# Fitting a nanobody to a bacterial cytochrome c

This site on cytochrome c from Alloacidobacterium mixes two kinds of chemistry. Lysine and arginine bring positive charge, while valine, leucine, methionine and phenylalanine offer nonpolar surface. A binder has to cover the greasy patches without leaving nearby polar groups short of partners. The binder here is a nanobody of 118 residues, with three binding loops called CDR1, CDR2 and CDR3.

Target sequence: MMNCLRMFTVPRNLMIAALGALVFLTAGPAARSQTAPSTDAAGTFKSKCAVCHGADGAGTALGTRMHAPDLRSKEVQDQTPEALTKVITSGKNNMPAFGNRLDKDQIQKLVDYVKTLHTDSGAK

Starting nanobody: QVQLVESGGGLVQAGGSLRLSCAASRSDVIVLLMGWYRQAPGKQRELVADILADGDANYADSVKGRFTIARDNAKNTAYLQMNSLKPEDTAVYYCNAHILDREYQNLWGQGTQVTVSS

The predicted pose of the binder on its target:
């Protein structure tokens, strides 16, 4: 059984063939500007997450009381997007579940945002 | 929009007991951490006890073994059972709750006087 078929169904090819409207593969910055998922995710993170995790992911006094991990740590940053999605969706320990308050797209954008919080100071 | 409703204070003799209650006015919010601080005249406000949703509780050393905090998550309500009260427990007790609604809120109750007479 080969799963190669799944990997080749990249819709990228459609953009070339079908659409004179598609000037090119998204040279259109509009889509990328709109996707500012880091902007929407940054706002969501500030309003819902930073109280415990800190604006930079380093934590807060409240987060320490709740045993929240440092989001910049290698232990968090090495988690798969799927594992982080599950934690945000279902909660873990004292972190509340957000699956009833955020949709899948918002949670995916938060996962991407958390991944931007990595630090080269992991040696410390 | 979310308020903390406090009850349970008053005057009691040394060695007596009181039970404080604090409820968030809405049950559809997430209460991250809930507890009590107290402030006696001329002193700084100090933590008495707090409790997480999983029941993990902290106590000030001065109240350990005498006070018990508990929480009913379905009602977003915390209770502070205060036993073996001493005159030095006399203070205004403030409920505090860290709440996530649409945004994070750090809420304080209006305060409840507890007076322990010798």
């Amino acid at each position: 059984m080969m799963n190669c078929l799944r990997m080749f169904t990249v819709p990228r090819n459609l953009m070339i063939a079908a659409l004179g409207a598609l000037v090119f593969l998204t040279a259109g910055p509009a889509a990328r500007s709109q996707t500012a998922p880091s902007t929407d995710a940054a706002g969501t993170f500030k309003s819902k997450c930073a109280v415990c995790h800190g604006a930079d992911g380093a934590g807060t006094a409240l987060g320490t009381r709740m045993h929240a991990p440092d989001l910049r740590s290698k232990e968090v940053q090495d988690q798969t997007p799927e594992a982080l999605t599950k934690v945000i969706t279902s909660g873990k320990n004292n972190m509340p579940a957000f699956g009833n308050r955020l949709d899948k797209d918002q949670i995916q954008k938060l996962v991407d945002y958390v991944k931007t919080l990595h630090t080269d100071s992991g040696a410390k | 929009q979310v308020q903390l409703v406090e009850s349970g204070g008053g005057l009691v003799q040394a060695g007596g007991s009181l039970r404080l209650s604090c409820a968030a006015s809405r049950s559809d919010v997430i209460v991250l951490l809930m507890g009590w601080y107290r402030q006696a005249p001329g002193k700084q406000r100090e933590l008495v006890a707090d409790i997480l949703a999983d029941g993990d509780a902290n106590y000030a050393d001065s109240v350990k073994g005498r006070f018990t905090i508990a929480r009913d998550n379905a009602k977003n309500t915390a209770y502070l059972q205060m036993n073996s009260l001493k005159p030095e427990d006399t203070a205004v007790y403030y409920c505090n709750a860290h709440i996530l609604d649409r945004e994070y809120q750090n809420l304080w109750g209006q305060g409840t006087q507890v007076t322990v007479s010798s």

Residues are numbered sequentially along each chain, not by an antibody scheme. All structures and outcomes here are computed by a model: plausible, but never checked by measurement.

At the start, CDR1 lies against the target's Leu62, Arg65, Met66, Pro96 and Arg101. CDR2 meets Arg65, Met66, His67 and Asn94, and CDR3 reaches Lys48, Val51, Leu62 and Phe98. Each variant is built on the best design so far, called the current lead, and compared with it. Edited residues always belong to the nanobody.

## Valine in place of Ile30, alanine in place of Leu100

Problem: What happens when one side chain in CDR1 and another in CDR3 are shortened together?

Solution: The variant is predicted to bind far worse, and the starting design remains the current lead. Ile30 packs against the target's Pro96 and Arg101, and Leu100 against its Lys48 and Phe98. After the edits, the model cannot place the nanobody reliably, so no new contacts can be described. Lost nonpolar surface is a likely cause, but the two edits cannot be judged separately.

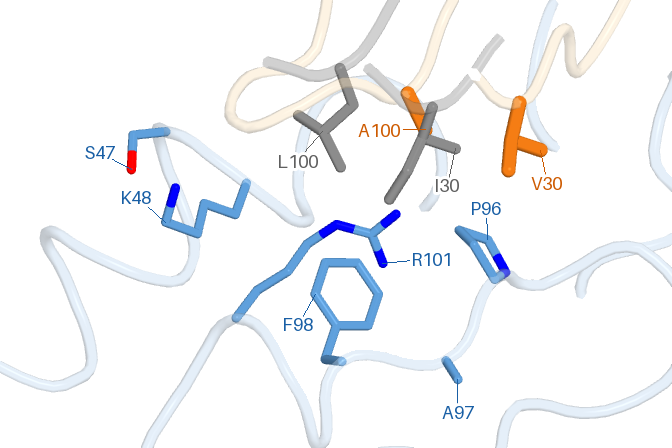
Valine in place of Ile30 and alanine in place of Leu100 near the target's Lys48, Pro96, Phe98 and Arg101, with old side chains gray, new ones orange and target residues blue. Dashes in these pictures mark polar contacts in a single prediction; the text follows the consensus of the predictions, so the two can differ.

## Glutamate in place of Asp28, glycine in place of Tyr104

Problem: How does a longer acid in CDR1 fare alongside the removal of a CDR3 ring?

Solution: The result is a large predicted loss, and neither edit is kept. Asp28 makes a backbone hydrogen bond with the target's Arg101, which glutamate only grazes. Tyr104 rests on the target's Val51, whereas glycine merely brushes Ser47. The nanobody's Arg102 also loses its backbone hydrogen bond with Lys48. Contacts fade in both loops, and either edit could be responsible.

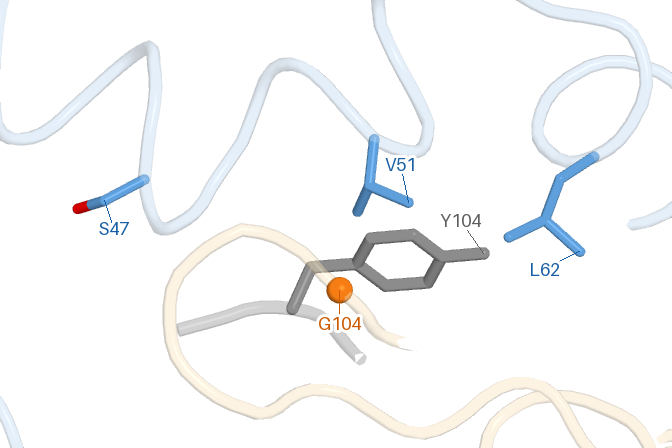
Glycine in place of Tyr104, with the target's Ser47, Val51 and Leu62.

## Arginine in place of Asp50

Problem: Asp50 in CDR2 forms a salt bridge with the target's Arg65. What does reversing its charge do?

Solution: Predicted binding is about the same, so the current lead stands. The new arginine packs against Arg65 despite their like charges. The nanobody's Leu33 loses contact with Leu62 and Arg65, and its Leu52 with Arg65, while its Ala53 gains a backbone hydrogen bond with Asn94. These changes may offset one another, and the salt bridge appears dispensable.

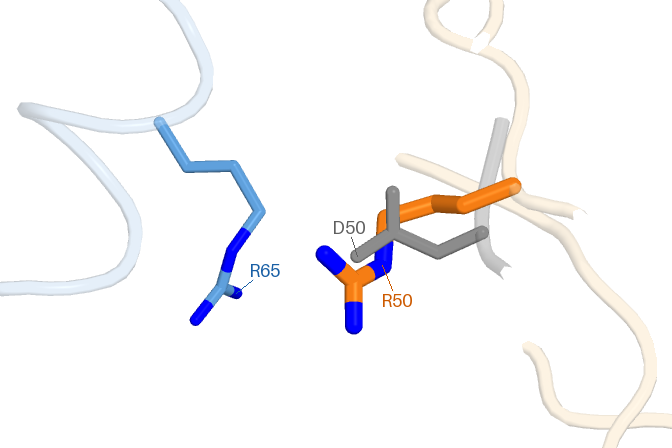
Arginine in place of Asp50, with the target's Arg65.

## Threonine in place of Leu52

Problem: What follows when this CDR2 leucine becomes smaller and polar?

Solution: This variant is predicted to bind better and becomes the current lead. Leucine packs against the target's Arg65, Met66 and Asn94. Threonine keeps the Met66 contact and forms a hydrogen bond with Asn94. Nearby, the nanobody's Leu33 reaches Met66, and its Ala53 gains a backbone hydrogen bond with Asn94. With both a methyl and a hydroxyl, threonine probably suits a spot between a nonpolar methionine and a polar amide.

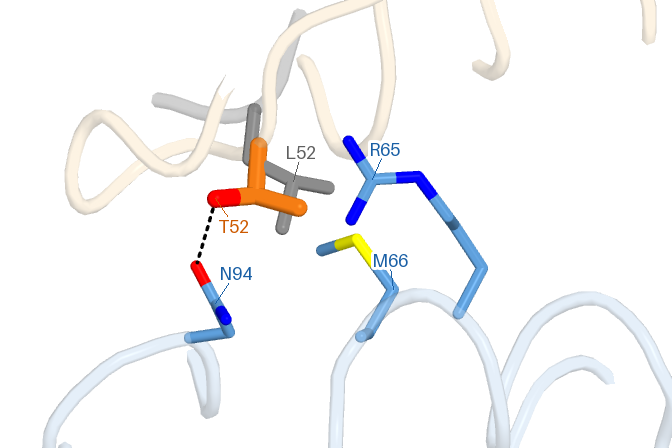
Threonine in place of Leu52, with the target's Arg65, Met66 and Asn94.

## Histidine in place of Asp56

Problem: How does the design respond when this CDR2 acid gives way to a ring?

Solution: There is essentially no predicted change, and Asp56 stays. Aspartate makes a salt bridge and a backbone hydrogen bond with the target's Arg65, plus a hydrogen bond with His67. Histidine retains the backbone bond and packs against His67. Either that packing compensates, or the acid's side-chain contacts contribute little.

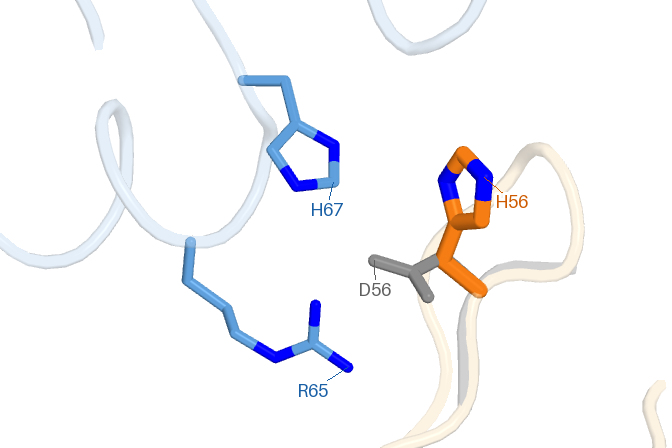
Histidine in place of Asp56, with the target's Arg65 and His67.

## Isoleucine in place of Leu32

Problem: These side chains are isomers. Does moving the branch point matter in CDR1?

Solution: The model predicts a loss, so leucine is retained. Leu32 lies against the target's Met66 and Pro96. Isoleucine keeps Met66 but trades Pro96 for Leu62, and the nanobody's Ala53 loses its backbone hydrogen bond with Asn94. Since size and greasiness hardly change, shape is the likely explanation: branching nearer the backbone sends the side chain toward a different patch.

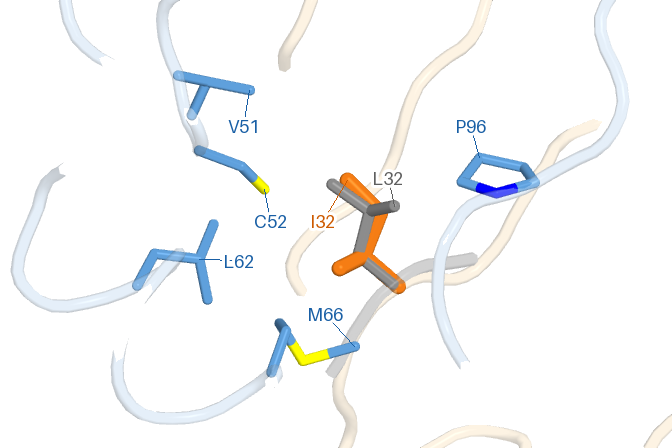
Isoleucine in place of Leu32, with the target's Leu62, Met66 and Pro96.

## Proline in place of Asp50

Problem: What is the effect of a compact, rigid residue at this CDR2 position?

Solution: The variant is predicted to bind worse and is set aside. The salt bridge with the target's Arg65 disappears and proline scarcely reaches that residue, although the nanobody's Asn58 gains a hydrogen bond with it. Lost charge alone is a poor explanation, because arginine was tolerated here. More plausibly, proline leaves Arg65 poorly covered or strains the nanobody's backbone.

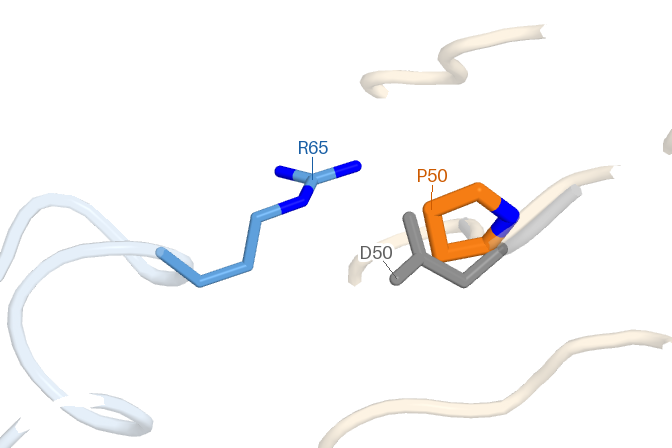
Proline in place of Asp50, with the target's Arg65.

## Asparagine in place of Asp56, tyrosine in place of Leu100

Problem: What comes of pairing a neutral amide in CDR2 with an aromatic ring in CDR3?

Solution: Together they give a predicted loss, leaving the current lead unchanged. Asn56 keeps the backbone bond with the target's Arg65, exchanges the salt bridge for a hydrogen bond, and packs against His67 instead of bonding to it. Tyr100 packs on Lys48 and hydrogen-bonds to its backbone, but gives up Phe98. The nanobody's Tyr104 gains contact with Leu62. Because position 56 accepted histidine, the missing Phe98 contact is the stronger suspect, though neither edit is isolated.

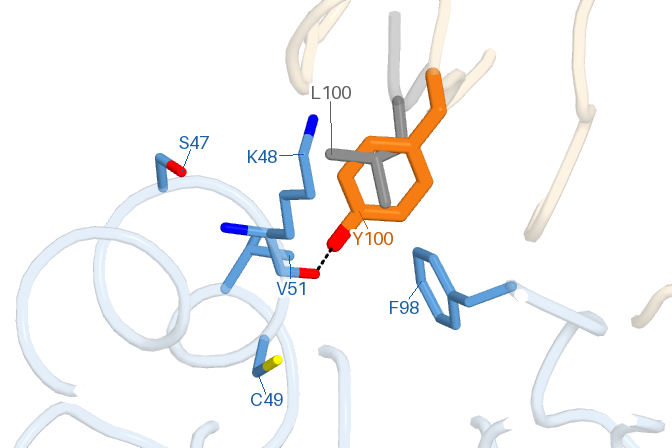
Tyrosine in place of Leu100, with the target's Lys48, Val51 and Phe98.

## Proline in place of Ala53, asparagine in place of Asp54

Problem: How do a rigid ring and a neutralized acid fare side by side in CDR2?

Solution: The pair brings a predicted gain, and both edits join Thr52 in the current lead. Pro53 packs against the target's Met66 and Asn94, replacing alanine's backbone hydrogen bond with Asn94. Asn54 preserves aspartate's packing and both its hydrogen bonds with Asn94, one involving backbone. The nanobody's Leu33 loses contact with Met66. Proline may add surface and steady the loop, and an amide is cheaper to bury than a charge, but the credit cannot be divided.

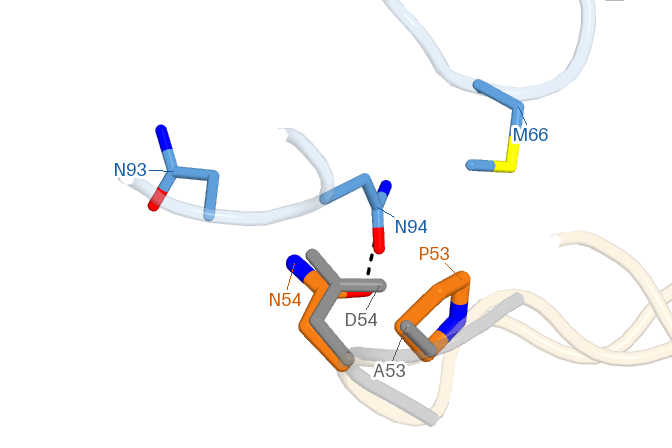
Proline in place of Ala53 and asparagine in place of Asp54, with the target's Met66, Asn93 and Asn94.

## Glycine in place of Asp56

Problem: What happens if this CDR2 side chain is removed altogether?

Solution: Predicted binding holds roughly steady, and the current lead keeps aspartate. Glycine loses the salt bridge with the target's Arg65 and the hydrogen bond with His67, leaving only the backbone bond with Arg65. As with histidine, this suggests that the side chain matters little. A salt bridge can add less than expected, since both charges must shed water to form it.

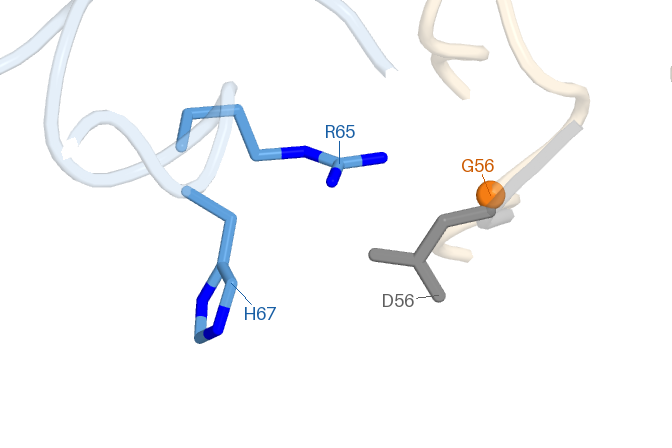
Glycine in place of Asp56, with the target's Arg65 and His67.

## Proline in place of Leu100

Problem: Both residues are nonpolar. How does this exchange play out in CDR3?

Solution: With proline, the nanobody is predicted to bind far worse, so Leu100 stays. Leucine packs against the target's Lys48 and Phe98, while proline makes only glancing contact with Ser47 and Lys48. This single edit shows that position 100 is sensitive in its own right. Leucine probably has the reach to cover both the phenyl ring and lysine's hydrocarbon stem, and proline may also distort the loop.

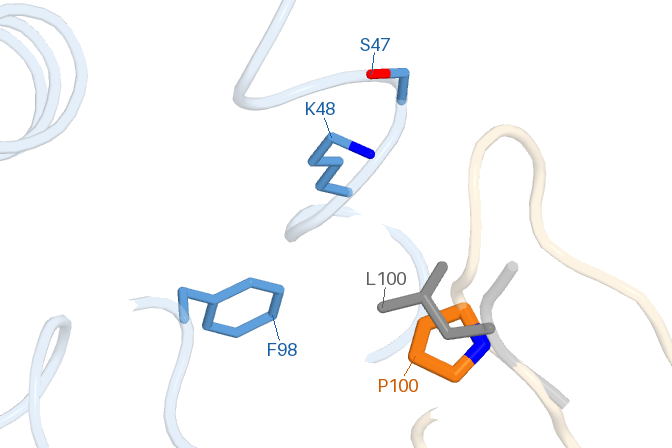
Proline in place of Leu100, with the target's Ser47, Lys48 and Phe98.

## Glutamate in place of Asp56, leucine in place of Tyr104

Problem: What results from lengthening the CDR2 acid while making the CDR3 ring aliphatic?

Solution: A large loss is predicted, and both edits are dropped. Glu56 keeps all of aspartate's bonds with the target's Arg65 and His67 and adds packing on His67. Leu104 rests on Val51, as tyrosine does. The contacts do not explain this outcome. The tolerance of position 56 points tentatively toward the edit at 104.

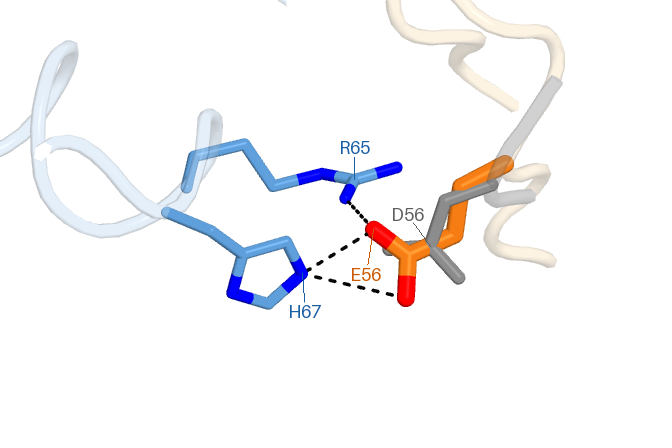
Glutamate in place of Asp56, with the target's Arg65 and His67.

## Tyrosine in place of Asn54, arginine in place of Leu100

Problem: How does a ring in CDR2 combine with a positive charge in CDR3?

Solution: The combination is predicted to bind far worse and is not carried forward. Tyr54 keeps the backbone bond with the target's Asn94 and packs on Asn93, but loses the other hydrogen bond and the packing with Asn94. Arg100 abandons leucine's packing on Lys48 and Phe98 and brings a like charge close to Lys48. Both changes could be costly, and their shares are unknown.

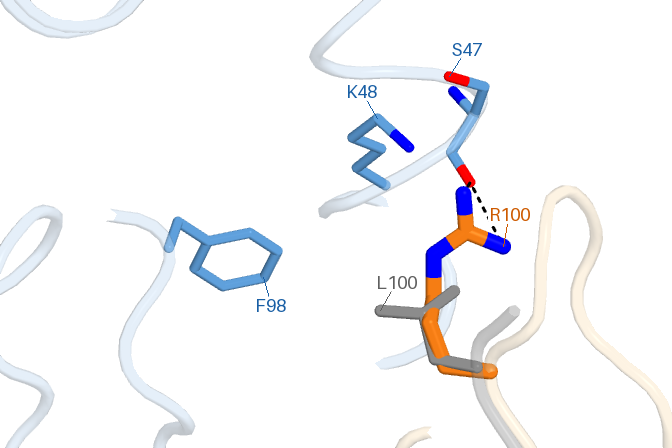
Arginine in place of Leu100, with the target's Ser47, Lys48 and Phe98.

## Histidine in place of Tyr104

Problem: What does a smaller aromatic ring do at this CDR3 position?

Solution: The edit is about neutral for predicted binding, so tyrosine remains. Histidine still lies against the target's Val51, and the nanobody's Asn54 picks up contact with Asn93. A flat ring may be what this position needs, although glycine and leucine were each tried only alongside another edit.

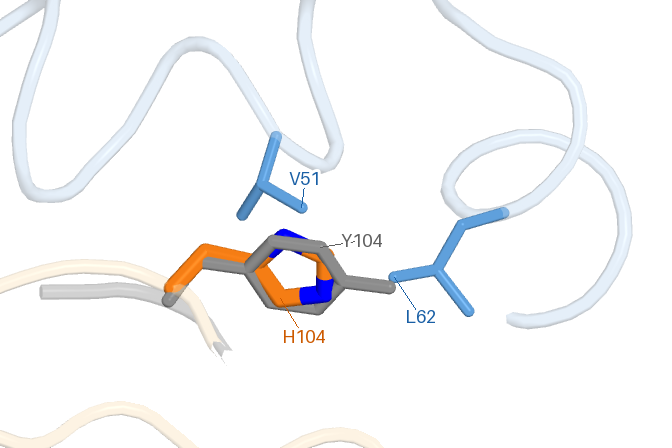
Histidine in place of Tyr104, with the target's Val51 and Leu62.

## Leucine in place of Asn58

Problem: What changes when this CDR2 amide becomes nonpolar?

Solution: Predicted binding barely moves, and Asn58 is retained. Asparagine only skims the target's Arg65, whereas leucine packs against it. The added contact probably lies too near the edge of the interface to matter much.

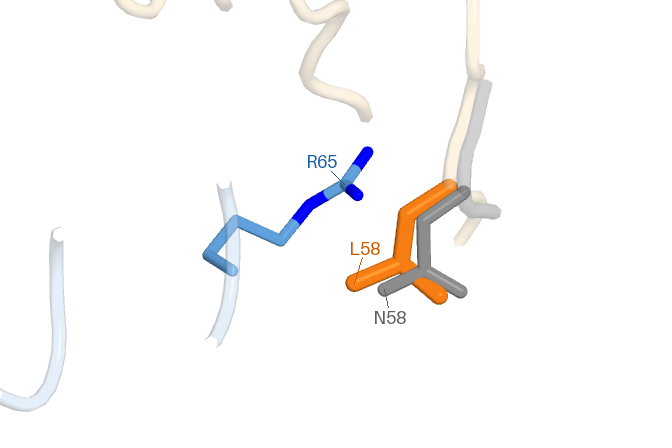
Leucine in place of Asn58, with the target's Arg65.

## The resulting design

The best design carries threonine in place of Leu52, proline in place of Ala53 and asparagine in place of Asp54. It is predicted to bind far better than the starting nanobody, and the model is confident about its interface.

Final nanobody: QVQLVESGGGLVQAGGSLRLSCAASRSDVIVLLMGWYRQAPGKQRELVADITPNGDANYADSVKGRFTIARDNAKNTAYLQMNSLKPEDTAVYYCNAHILDREYQNLWGQGTQVTVSS

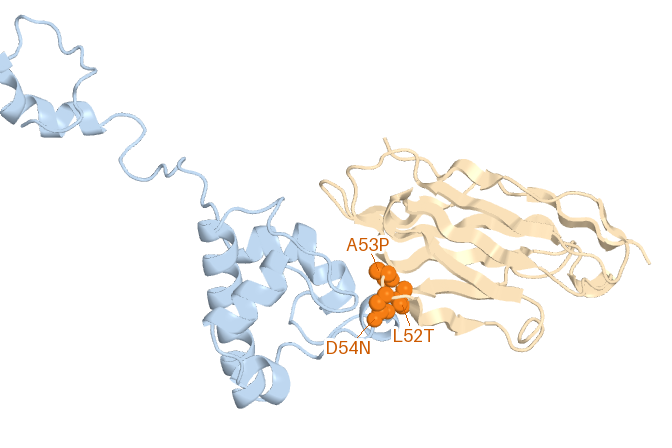
The whole final complex, with the target pale blue, the nanobody pale orange and the side chains that differ from the start as orange spheres.

## What this target wants from a binder

Around the target's Met66 and Asn94, the predictions favor compact, neutral CDR2 residues that combine packing with hydrogen bonds: Thr52, and Pro53 with Asn54 as a pair.

They also favor well-fitted nonpolar contacts. The nanobody's Leu100 covers Lys48 and Phe98, and every variant replacing it is predicted to bind worse, though only proline was tried alone. Leu32 suits Met66 and Pro96 better than isoleucine does. An aromatic ring at 104, tyrosine or histidine, appears to suit Val51. Ile30, against Pro96 and Arg101, and Asp28, bonded to Arg101 through backbone, are sensible to keep, although neither was tested alone.

Charge pairing with the target's Arg65 seems to matter less. Position 56 tolerates histidine or glycine with its backbone bond intact, position 50 tolerates arginine, and leucine at 58 makes little difference. The predictions argue against proline at 50 or 100 and isoleucine at 32 and, less firmly, against removing the ring at 104 or placing a positive charge beside Lys48.